# Editing a minibinder against the DsbD N-terminal domain

This site asks a binder to cover exposed aliphatic side chains and prolines while accommodating the aspartates and lysines among them. The target is a bacterial thiol:disulfide interchange protein DsbD N-terminal domain-containing protein, and the binder is a helical, 93-residue minibinder. All structures and binding effects here come from computation, not measurement.

Target sequence: MKQVFFSLALLITVATAQAQAANPVSWAFSSKKISGNVYEVKMTATMQNGWHLYAQTQPKDAIAIPTTFEFAKNPLVQYDGKVKETGKLEKFVDNDLGVSANQYSKQVVFTQKVVLKGKAASNVSGNVTYQTCDDKKCLPPKTVSFNVALK

Starting binder: NEAMEGLSPEEREERERLFRERMREMKEYLDRLEREGRETGNETLLKVVEYHRFYAEEIEELGPGELENLIWLFVRLEKYVKLIRRKAREAAQ

Computed backbone of the complex, before any changes:
Amino acid sequence: MKQVFFSLALLITVATAQAQAANPVSWAFSSKKISGNVYEVKMTATMQNGWHLYAQTQPKDAIAIPTTFEFAKNPLVQYDGKVKETGKLEKFVDNDLGVSANQYSKQVVFTQKVVLKGKAASNVSGNVTYQTCDDKKCLPPKTVSFNVALK
Amino acid sequence: NEAMEGLSPEEREERERLFRERMREMKEYLDRLEREGRETGNETLLKVVEYHRFYAEEIEELGPGELENLIWLFVRLEKYVKLIRRKAREAAQ
């Protein structure tokens, strides 16, 4: 009978852990100097197995909420071009439901080229808004703030 | 632990009330959409309803700690329904 009691306790623990695993995406932010006064800001999303993140660009009439970056204005920094994506792009199609999405599993790297004006040290700050889903459900969109020193 | 454990008794009761209300609204909406699907012969709409009903029931079993997930399930359902209705109108032209 002691074995049955331990099995029941484990079931309760699993249910509690399930509720706490509500954030399956982690972010890392860094920079590196490319040359002279040009830097690359790197924004990396890592997803737990079974979860995916949506690309910044989506098919027409997509239901997916795209990943969106907002950079704070900084008079010492010029943003050069658009945020680029590096990863294995998955073009999801559900023919039964008639929907499609551009998404990433496991990891995707977003990069923004920036030009530092003058000699003063500076930072790039902003936020990313994203939504993550597995095959069954989507979590609410989340916004993560970042502040990256240009080194 | 549940998202509810840091709540005062009043906050917990209000969250539980909202969860029941939103779940009732979700089930009523799913019932209406199912009738629409049967009446119009829209098999895609019926599949979308079946999918969302399954996950609404999972959320209900997990309880009020899942209120935000219930809200986002409803938002996703509305997006599917709008797309499905538009495609049905285009096919009828």
């Amino acid at each position: 009978m002691k074995q049955v009691f331990f099995s029941l306790a484990l079931l309760i623990t699993v249910a509690t852990a399930q509720a706490q695993a509500a954030n399956p995406v982690s972010w890392a932010f860094s920079s590196k100097k490319i040359s002279g006064n040009v830097y690359e800001v790197k924004m990396t999303a890592t997803m737990q197995n079974g979860w995916h993140l949506y690309a910044q660009t989506q098919p027409k009439d997509a239901i997916a909420i795209p990943t969106t970056f907002e950079f704070a204005k900084n008079p010492l920094v010029q943003y050069d071009g658009k945020v680029k994506e590096t990863g294995k792009l998955e073009k999801f199609v559900d023919n039964d439901l008639g929907v499609s999405a551009n998404q990433y599993s496991k990891q995707v790297v977003f990069t923004q080229k920036v030009v530092l004006k003058g000699k003063a040290a500076s930072n790039v700050s902003g936020n990313v808004t994203y939504q993550t889903c597995d095959d069954k459900k989507c979590l609410p969109p989340k916004t993560v703030s970042f502040n990256v020193a240009l080194k | 632990n549940e998202a509810m454990e840091g709540l005062s008794p009043e906050e917990r009761e209000e969250r539980e009330r909202l969860f029941r209300e939103r779940m009732r609204e979700m089930k009523e909406y799913l019932d209406r959409l199912e009738r629409e699907g049967r009446e119009t012969g829209n098999e895609t709409l019926l599949k979308v309803v079946e999918y969302h009903r399954f996950y609404a029931e999972e959320i209900e079993e997990l309880g009020p700690g899942e209120l935000e997930n219930l809200i986002w399930l409803f938002v996703r359902l509305e997006k599917y329904v709008k797309l499905i209705r538009r495609k049905a109108r285009e096919a009828a032209q």

## Step 1: tryptophan 72 to histidine

With tryptophan 72 changed to histidine, the binder is predicted to bind less strongly. On helix 3, the tryptophan lies against target Ile65, Pro140 and Pro141. Histidine is probably too small and polar for this patch, though the variant cannot be placed reliably. Trp72 stays.

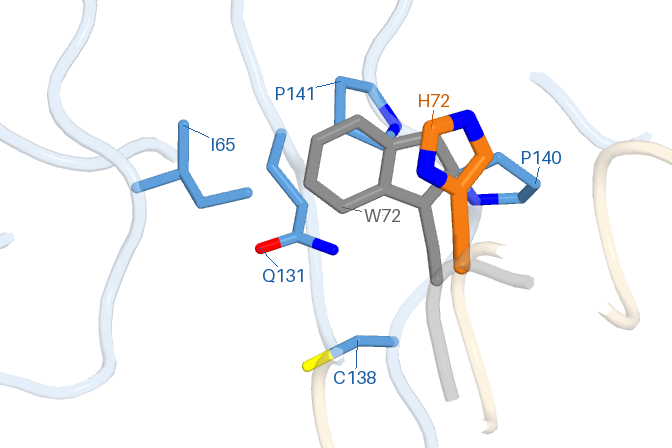
Tryptophan 72 (gray) to histidine (orange), with target residues including Ile65, Pro140 and Pro141 in blue. Only one of the repeated predictions is pictured each time, with dashes for its possible hydrogen bonds; the text counts only contacts that most of the models share.

## Step 2: arginine 76 to methionine

If arginine 76 to methionine is introduced, the predicted verdict is improvement. This helix 3 position keeps its contact with target Cys138 and adds Ile63, which plausibly prefers an uncharged neighbor. The pose shifts: binder Leu83 reaches target Val99, and binder Lys87 trades its hydrogen bond to target Gly98 for packing there and a salt bridge to Asp61. Met76 is carried forward.

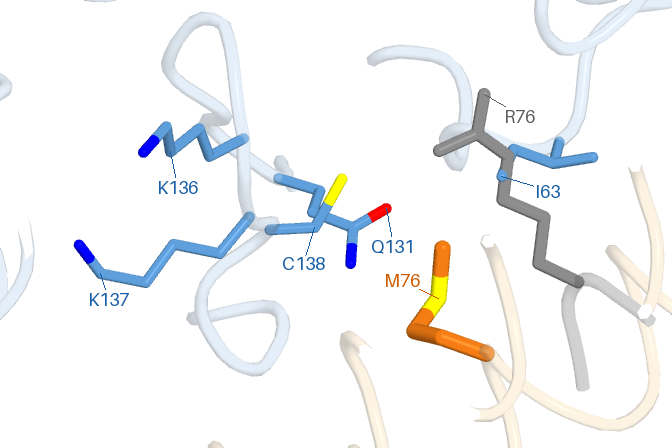
Arginine 76 to methionine, with target Ile63, Gln131 and Cys138.

## Step 3: asparagine 69 to leucine

The modelled interface for asparagine 69 to leucine is about as good as that of the best design so far. Asparagine, on helix 3, rests against target Pro140, while leucine only grazes it. The edit is not kept.

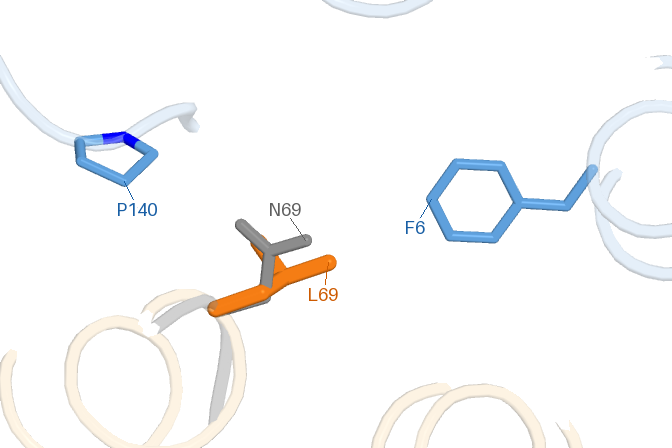
Asparagine 69 to leucine near target Phe6 and Pro140, with the old binder laid onto the new pose.

## Step 4: tyrosine 55 to glutamine

Changing tyrosine 55 to glutamine helps predicted binding. Both side chains reach from helix 2 to target Lys137, so the contacts leave the gain unexplained, although a flexible amide may suit this charged edge. Gln55 is kept.

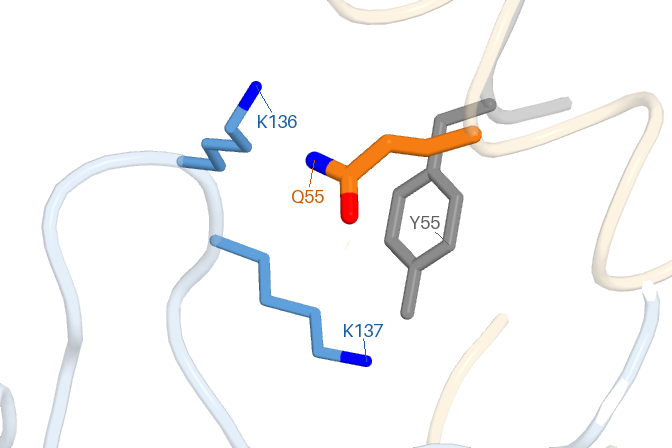
Tyrosine 55 to glutamine, with target Lys136 and Lys137.

## Step 5: valine 75 to isoleucine, isoleucine 84 to alanine

With valine 75 to isoleucine and isoleucine 84 to alanine, computed affinity goes up. Neither helix 3 position holds a target contact before or after, but binder Lys47 and Tyr51 gain packing against target Asp96 and Leu97, respectively. The helices may settle differently, though neither edit can be credited alone. Both go forward.

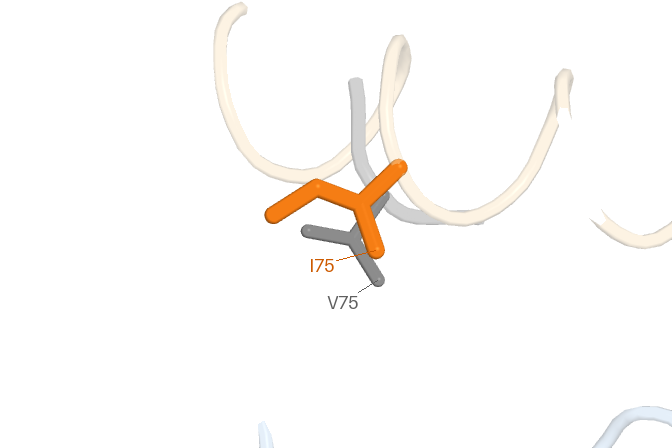
Valine 75 to isoleucine, with no target residue near enough to draw.

## Step 6: arginine 86 to asparagine, glutamate 90 to isoleucine

For the binder carrying arginine 86 to asparagine and glutamate 90 to isoleucine, predicted association is disfavored relative to the best design so far. Helix 3 loses the arginine's salt bridge to target Asp61 and the glutamate's faint contact with target Lys60, while binder Leu83 leaves target Val99. The salt bridge is a likely cause but is not isolated. Both edits are dropped.

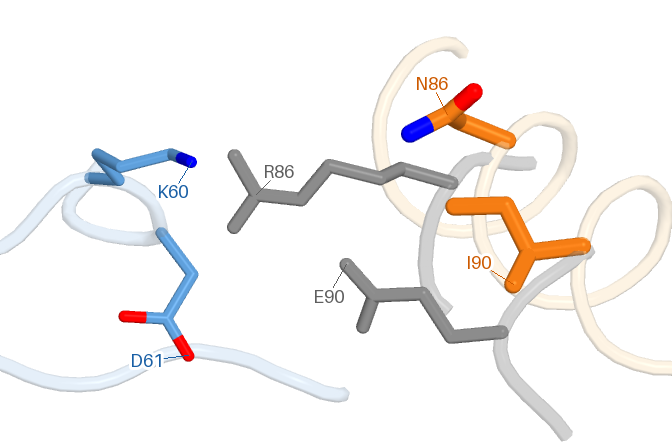
Arginine 86 to asparagine and glutamate 90 to isoleucine, with target Lys60 and Asp61.

## Step 7: lysine 82 to glutamate

Edited from lysine 82 to glutamate, the binder is expected to bind about as strongly. Neither residue on helix 3 engages the target consistently, which may be why reversing the charge matters little. Lys82 stays.

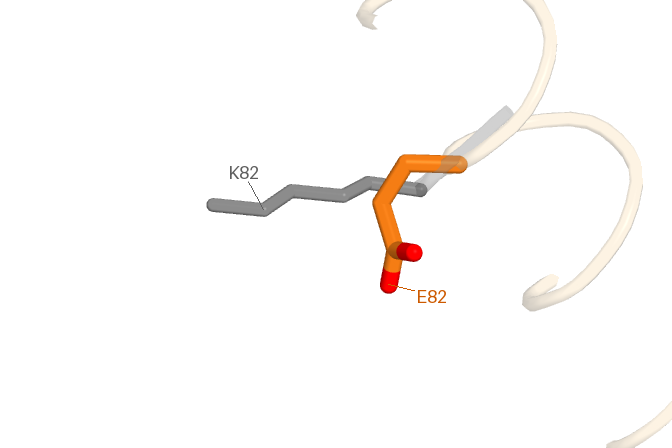
Lysine 82 to glutamate, with no target residue in drawing range.

## Step 8: asparagine 69 to leucine

When asparagine 69 to leucine is introduced into the updated design, the predicted verdict is no real change. Both side chains now merely brush target Pro140, so leucine apparently finds little to bury. Asn69 stays.

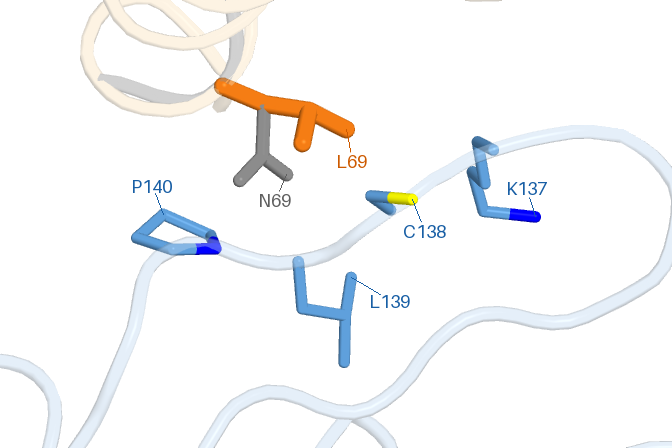
Asparagine 69 to leucine near target Leu139 and Pro140, with the old binder laid onto the new pose.

## Step 9: phenylalanine 54 to asparagine, leucine 62 to glutamate

The modelled interface for phenylalanine 54 to asparagine with leucine 62 to glutamate is better than that of the best design so far. Both edits make helix 2 more polar. The phenylalanine's marginal contact with target Lys136 disappears, position 62 has no lasting contact either way, and the pose shifts. Direct contacts do not explain the gain, and the pair is kept together.

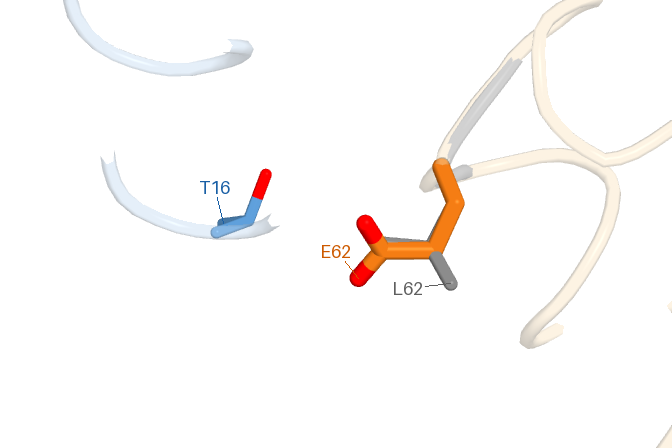
Leucine 62 to glutamate near target Thr16, with the old binder laid onto the new pose.

## Step 10: lysine 87 to histidine

Changing lysine 87 to histidine neither helps nor hurts predicted binding. Histidine still lies against target Gly98 but lacks the salt bridge to Asp61, and binder Leu83 leaves target Val99 as the pose shifts. That bridge therefore seems dispensable here. Lys87 stays.

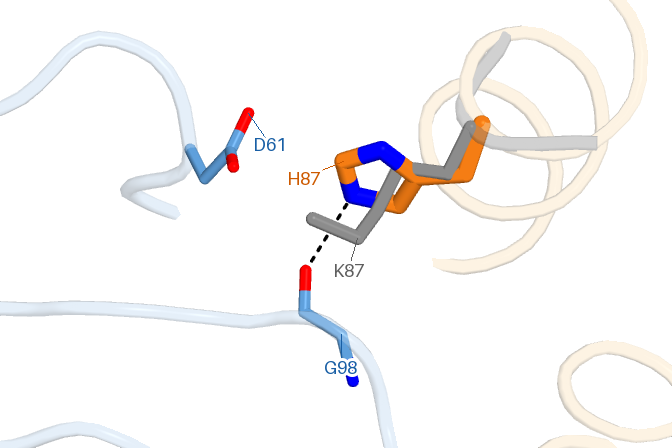
Lysine 87 to histidine near target Asp61 and Gly98, with the old binder laid onto the new pose.

## Step 11: glutamate 66 to leucine

With glutamate 66 to leucine, computed affinity rises. This position, in the loop before helix 3, has no stable target contact in either form. The pose shifts so that binder Glu68 and Asn69 settle against target Pro140, while binder Met76 leaves target Cys138. The benefit looks indirect, perhaps from reseating the start of the helix. Leu66 is carried forward.

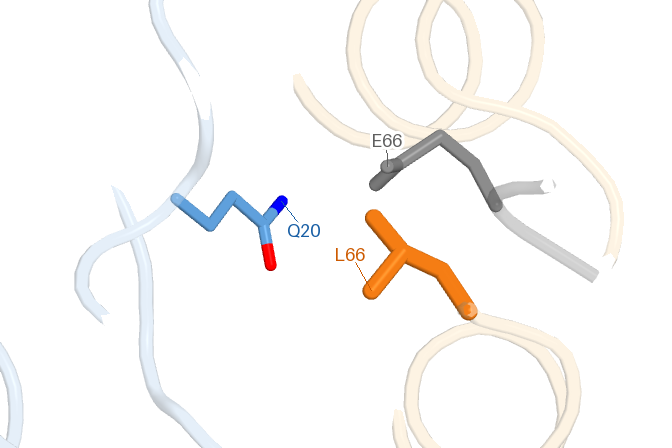
Glutamate 66 to leucine, with target Gln20.

## Step 12: asparagine 69 to leucine, lysine 87 to glutamine

With asparagine 69 to leucine and lysine 87 to glutamine, modelled association is less favorable than for the best design so far. Position 69 moves from target Pro140 to Leu139. Glutamine keeps the contacts with target Gly98 but replaces the Asp61 salt bridge with a hydrogen bond. In the shifted pose, binder Glu68 also leaves Pro140, and binder Met76 swaps target Gln131 for Cys138. Earlier edits at both positions are neutral, so uncovering Pro140 may be the cost, but neither edit is isolated in this design. Both are dropped.

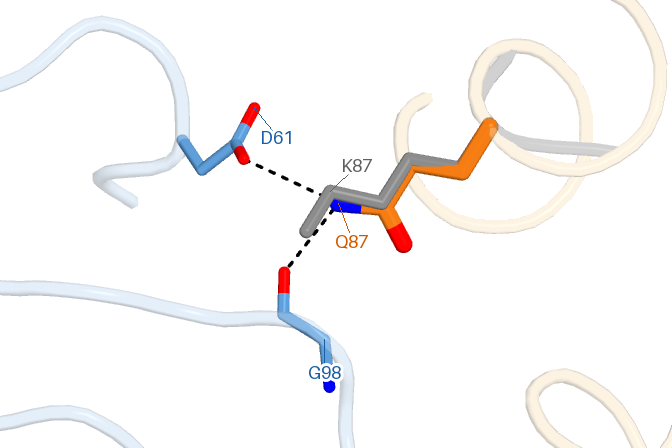
Lysine 87 to glutamine near target Asp61 and Gly98, with the old binder laid onto the new pose.

## Step 13: lysine 47 to methionine, leucine 83 to phenylalanine

Given lysine 47 to methionine and leucine 83 to phenylalanine, the binder is predicted to bind far less strongly. On helix 2, methionine touches target Asp96 and Leu97 but cannot form the lysine's salt bridge to Asp96. On helix 3, phenylalanine keeps target Ile63 and Val99, leaves Asp61 and adds Leu97 and Gly98, while binder Met76 loses target Ile63 and Gln131. The missing charge, a wedging ring or both could be responsible. Neither edit is kept.

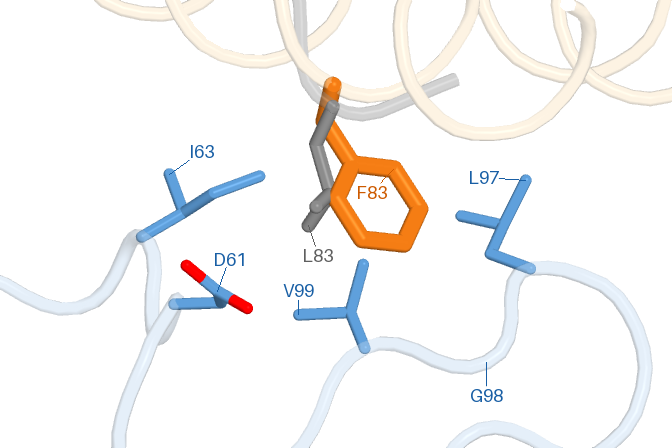
Leucine 83 to phenylalanine, with target Ile63, Leu97, Gly98 and Val99.

## Step 14: glutamate 58 to aspartate

If glutamate 58 to aspartate is introduced, the prediction is essentially no change. Shortening this helix 2 side chain removes only a glancing contact with target Lys137. Glu58 stays.

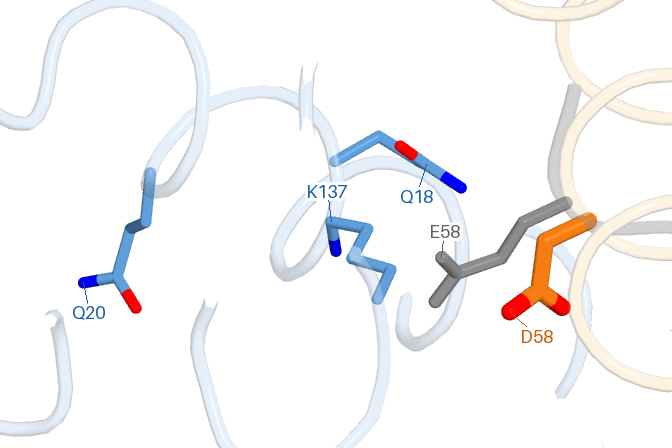
Glutamate 58 to aspartate, with target Gln18, Gln20 and Lys137.

## Step 15: threonine 44 to arginine, lysine 79 to methionine

The computed interface for threonine 44 to arginine with lysine 79 to methionine roughly equals that of the best design so far. Arginine, on helix 2, keeps target Leu97, adds Gly98 and hydrogen-bonds to the Asn95 backbone. Methionine, on helix 3, meets target Ile63 as lysine does. Binder Met76 regains target Cys138, but binder Gln55, Glu68 and Lys87 lose packing against target Lys136, Pro140 and Asp61, respectively. Gains and losses may cancel, and the pair is set aside.

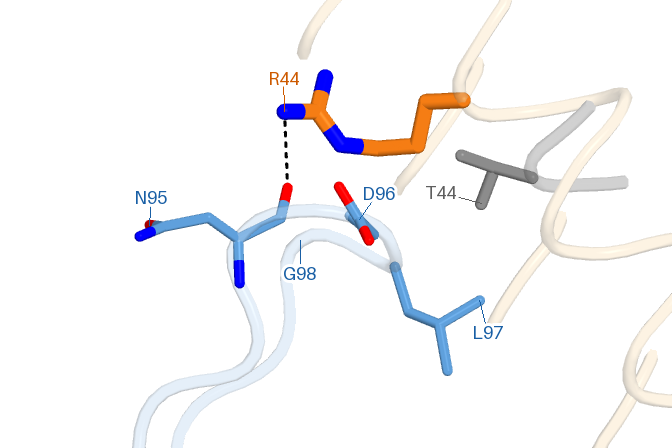
Threonine 44 to arginine, with target Asn95, Asp96, Leu97 and Gly98.

## Step 16: tyrosine 51 to serine

Changing tyrosine 51 to serine hurts predicted binding. From helix 2, tyrosine spans target Leu97 and Lys136. Serine, apparently too short, scarcely reaches Lys136, and binder Gln55 also loses its packing there. Tyr51 stays.

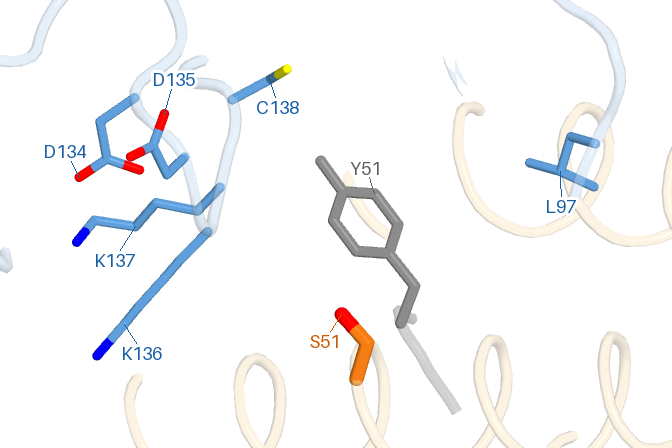
Tyrosine 51 to serine, with target Leu97, Asp135 and Lys136.

## Step 17: tyrosine 51 to leucine

With tyrosine 51 to leucine, computed affinity goes down. Leucine still reaches target Leu97 and Lys136, and binder Met76 regains target Cys138. However, binder Gln55 loses its packing against Lys136, and binder Lys87 its hydrogen bond to the target's Gly98 backbone. Together with serine, this suggests that tyrosine's ring or hydroxyl supplies something that aliphatic bulk cannot. The edit is dropped.

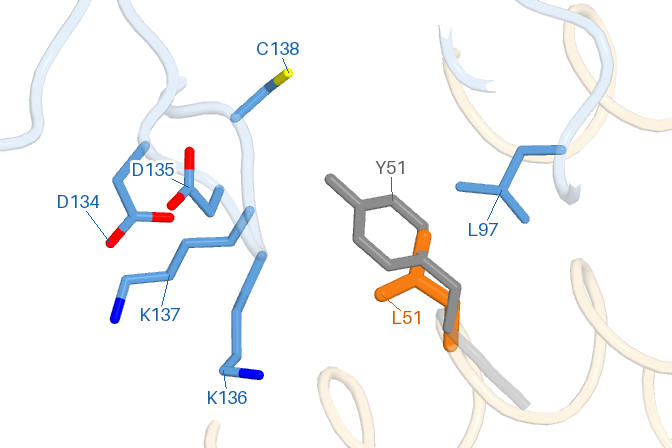
Tyrosine 51 to leucine, with target Leu97, Lys136 and Cys138.

## The resulting design

The overall best is the design from step 11, predicted to bind far better than the start through a confidently modelled interface. Its new residues are Asn54, Gln55, Glu62, Leu66, Ile75, Met76 and Ala84.

Final binder: NEAMEGLSPEEREERERLFRERMREMKEYLDRLEREGRETGNETLLKVVEYHRNQAEEIEEEGPGLLENLIWLFIMLEKYVKLARRKAREAAQ

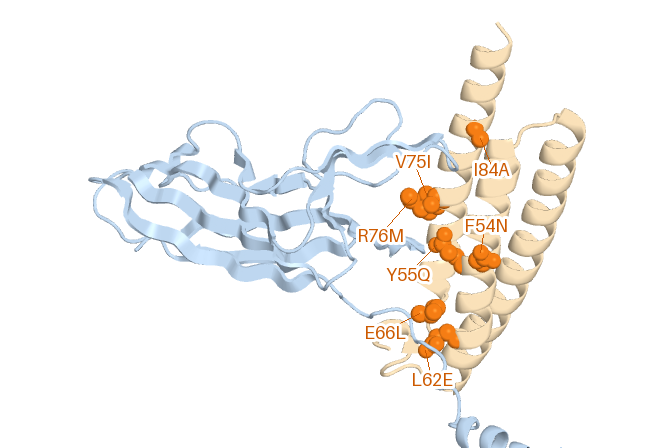
The final complex, with the target pale blue, the binder pale orange and side chains that differ from the start as orange spheres.

## What this target wants

The predictions favor a largely nonpolar helix 3 face: a large aromatic at binder position 72 over target Ile65, Pro140 and Pro141, and methionine rather than arginine at 76, joining binder Tyr80 and Leu83 around target Ile63. On helix 2, they favor tyrosine at 51 across target Leu97 and Lys136, and glutamine at 55, which in the final model hydrogen-bonds to the Lys136 backbone.

Positive charges at binder positions 47 and 86, facing target Asp96 and Asp61, look worth keeping, although the evidence comes from paired edits. The charge at 87 seems less important. Positions outside the contact surface also matter: the predictions favor binder Leu66, Ile75 with Ala84, and Asn54 with Glu62.

They argue against smaller side chains at 51 or 72, against pairing Asn86 with Ile90 or Leu69 with Gln87, and most strongly against combining an uncharged methionine at 47 with a bulky phenylalanine at 83.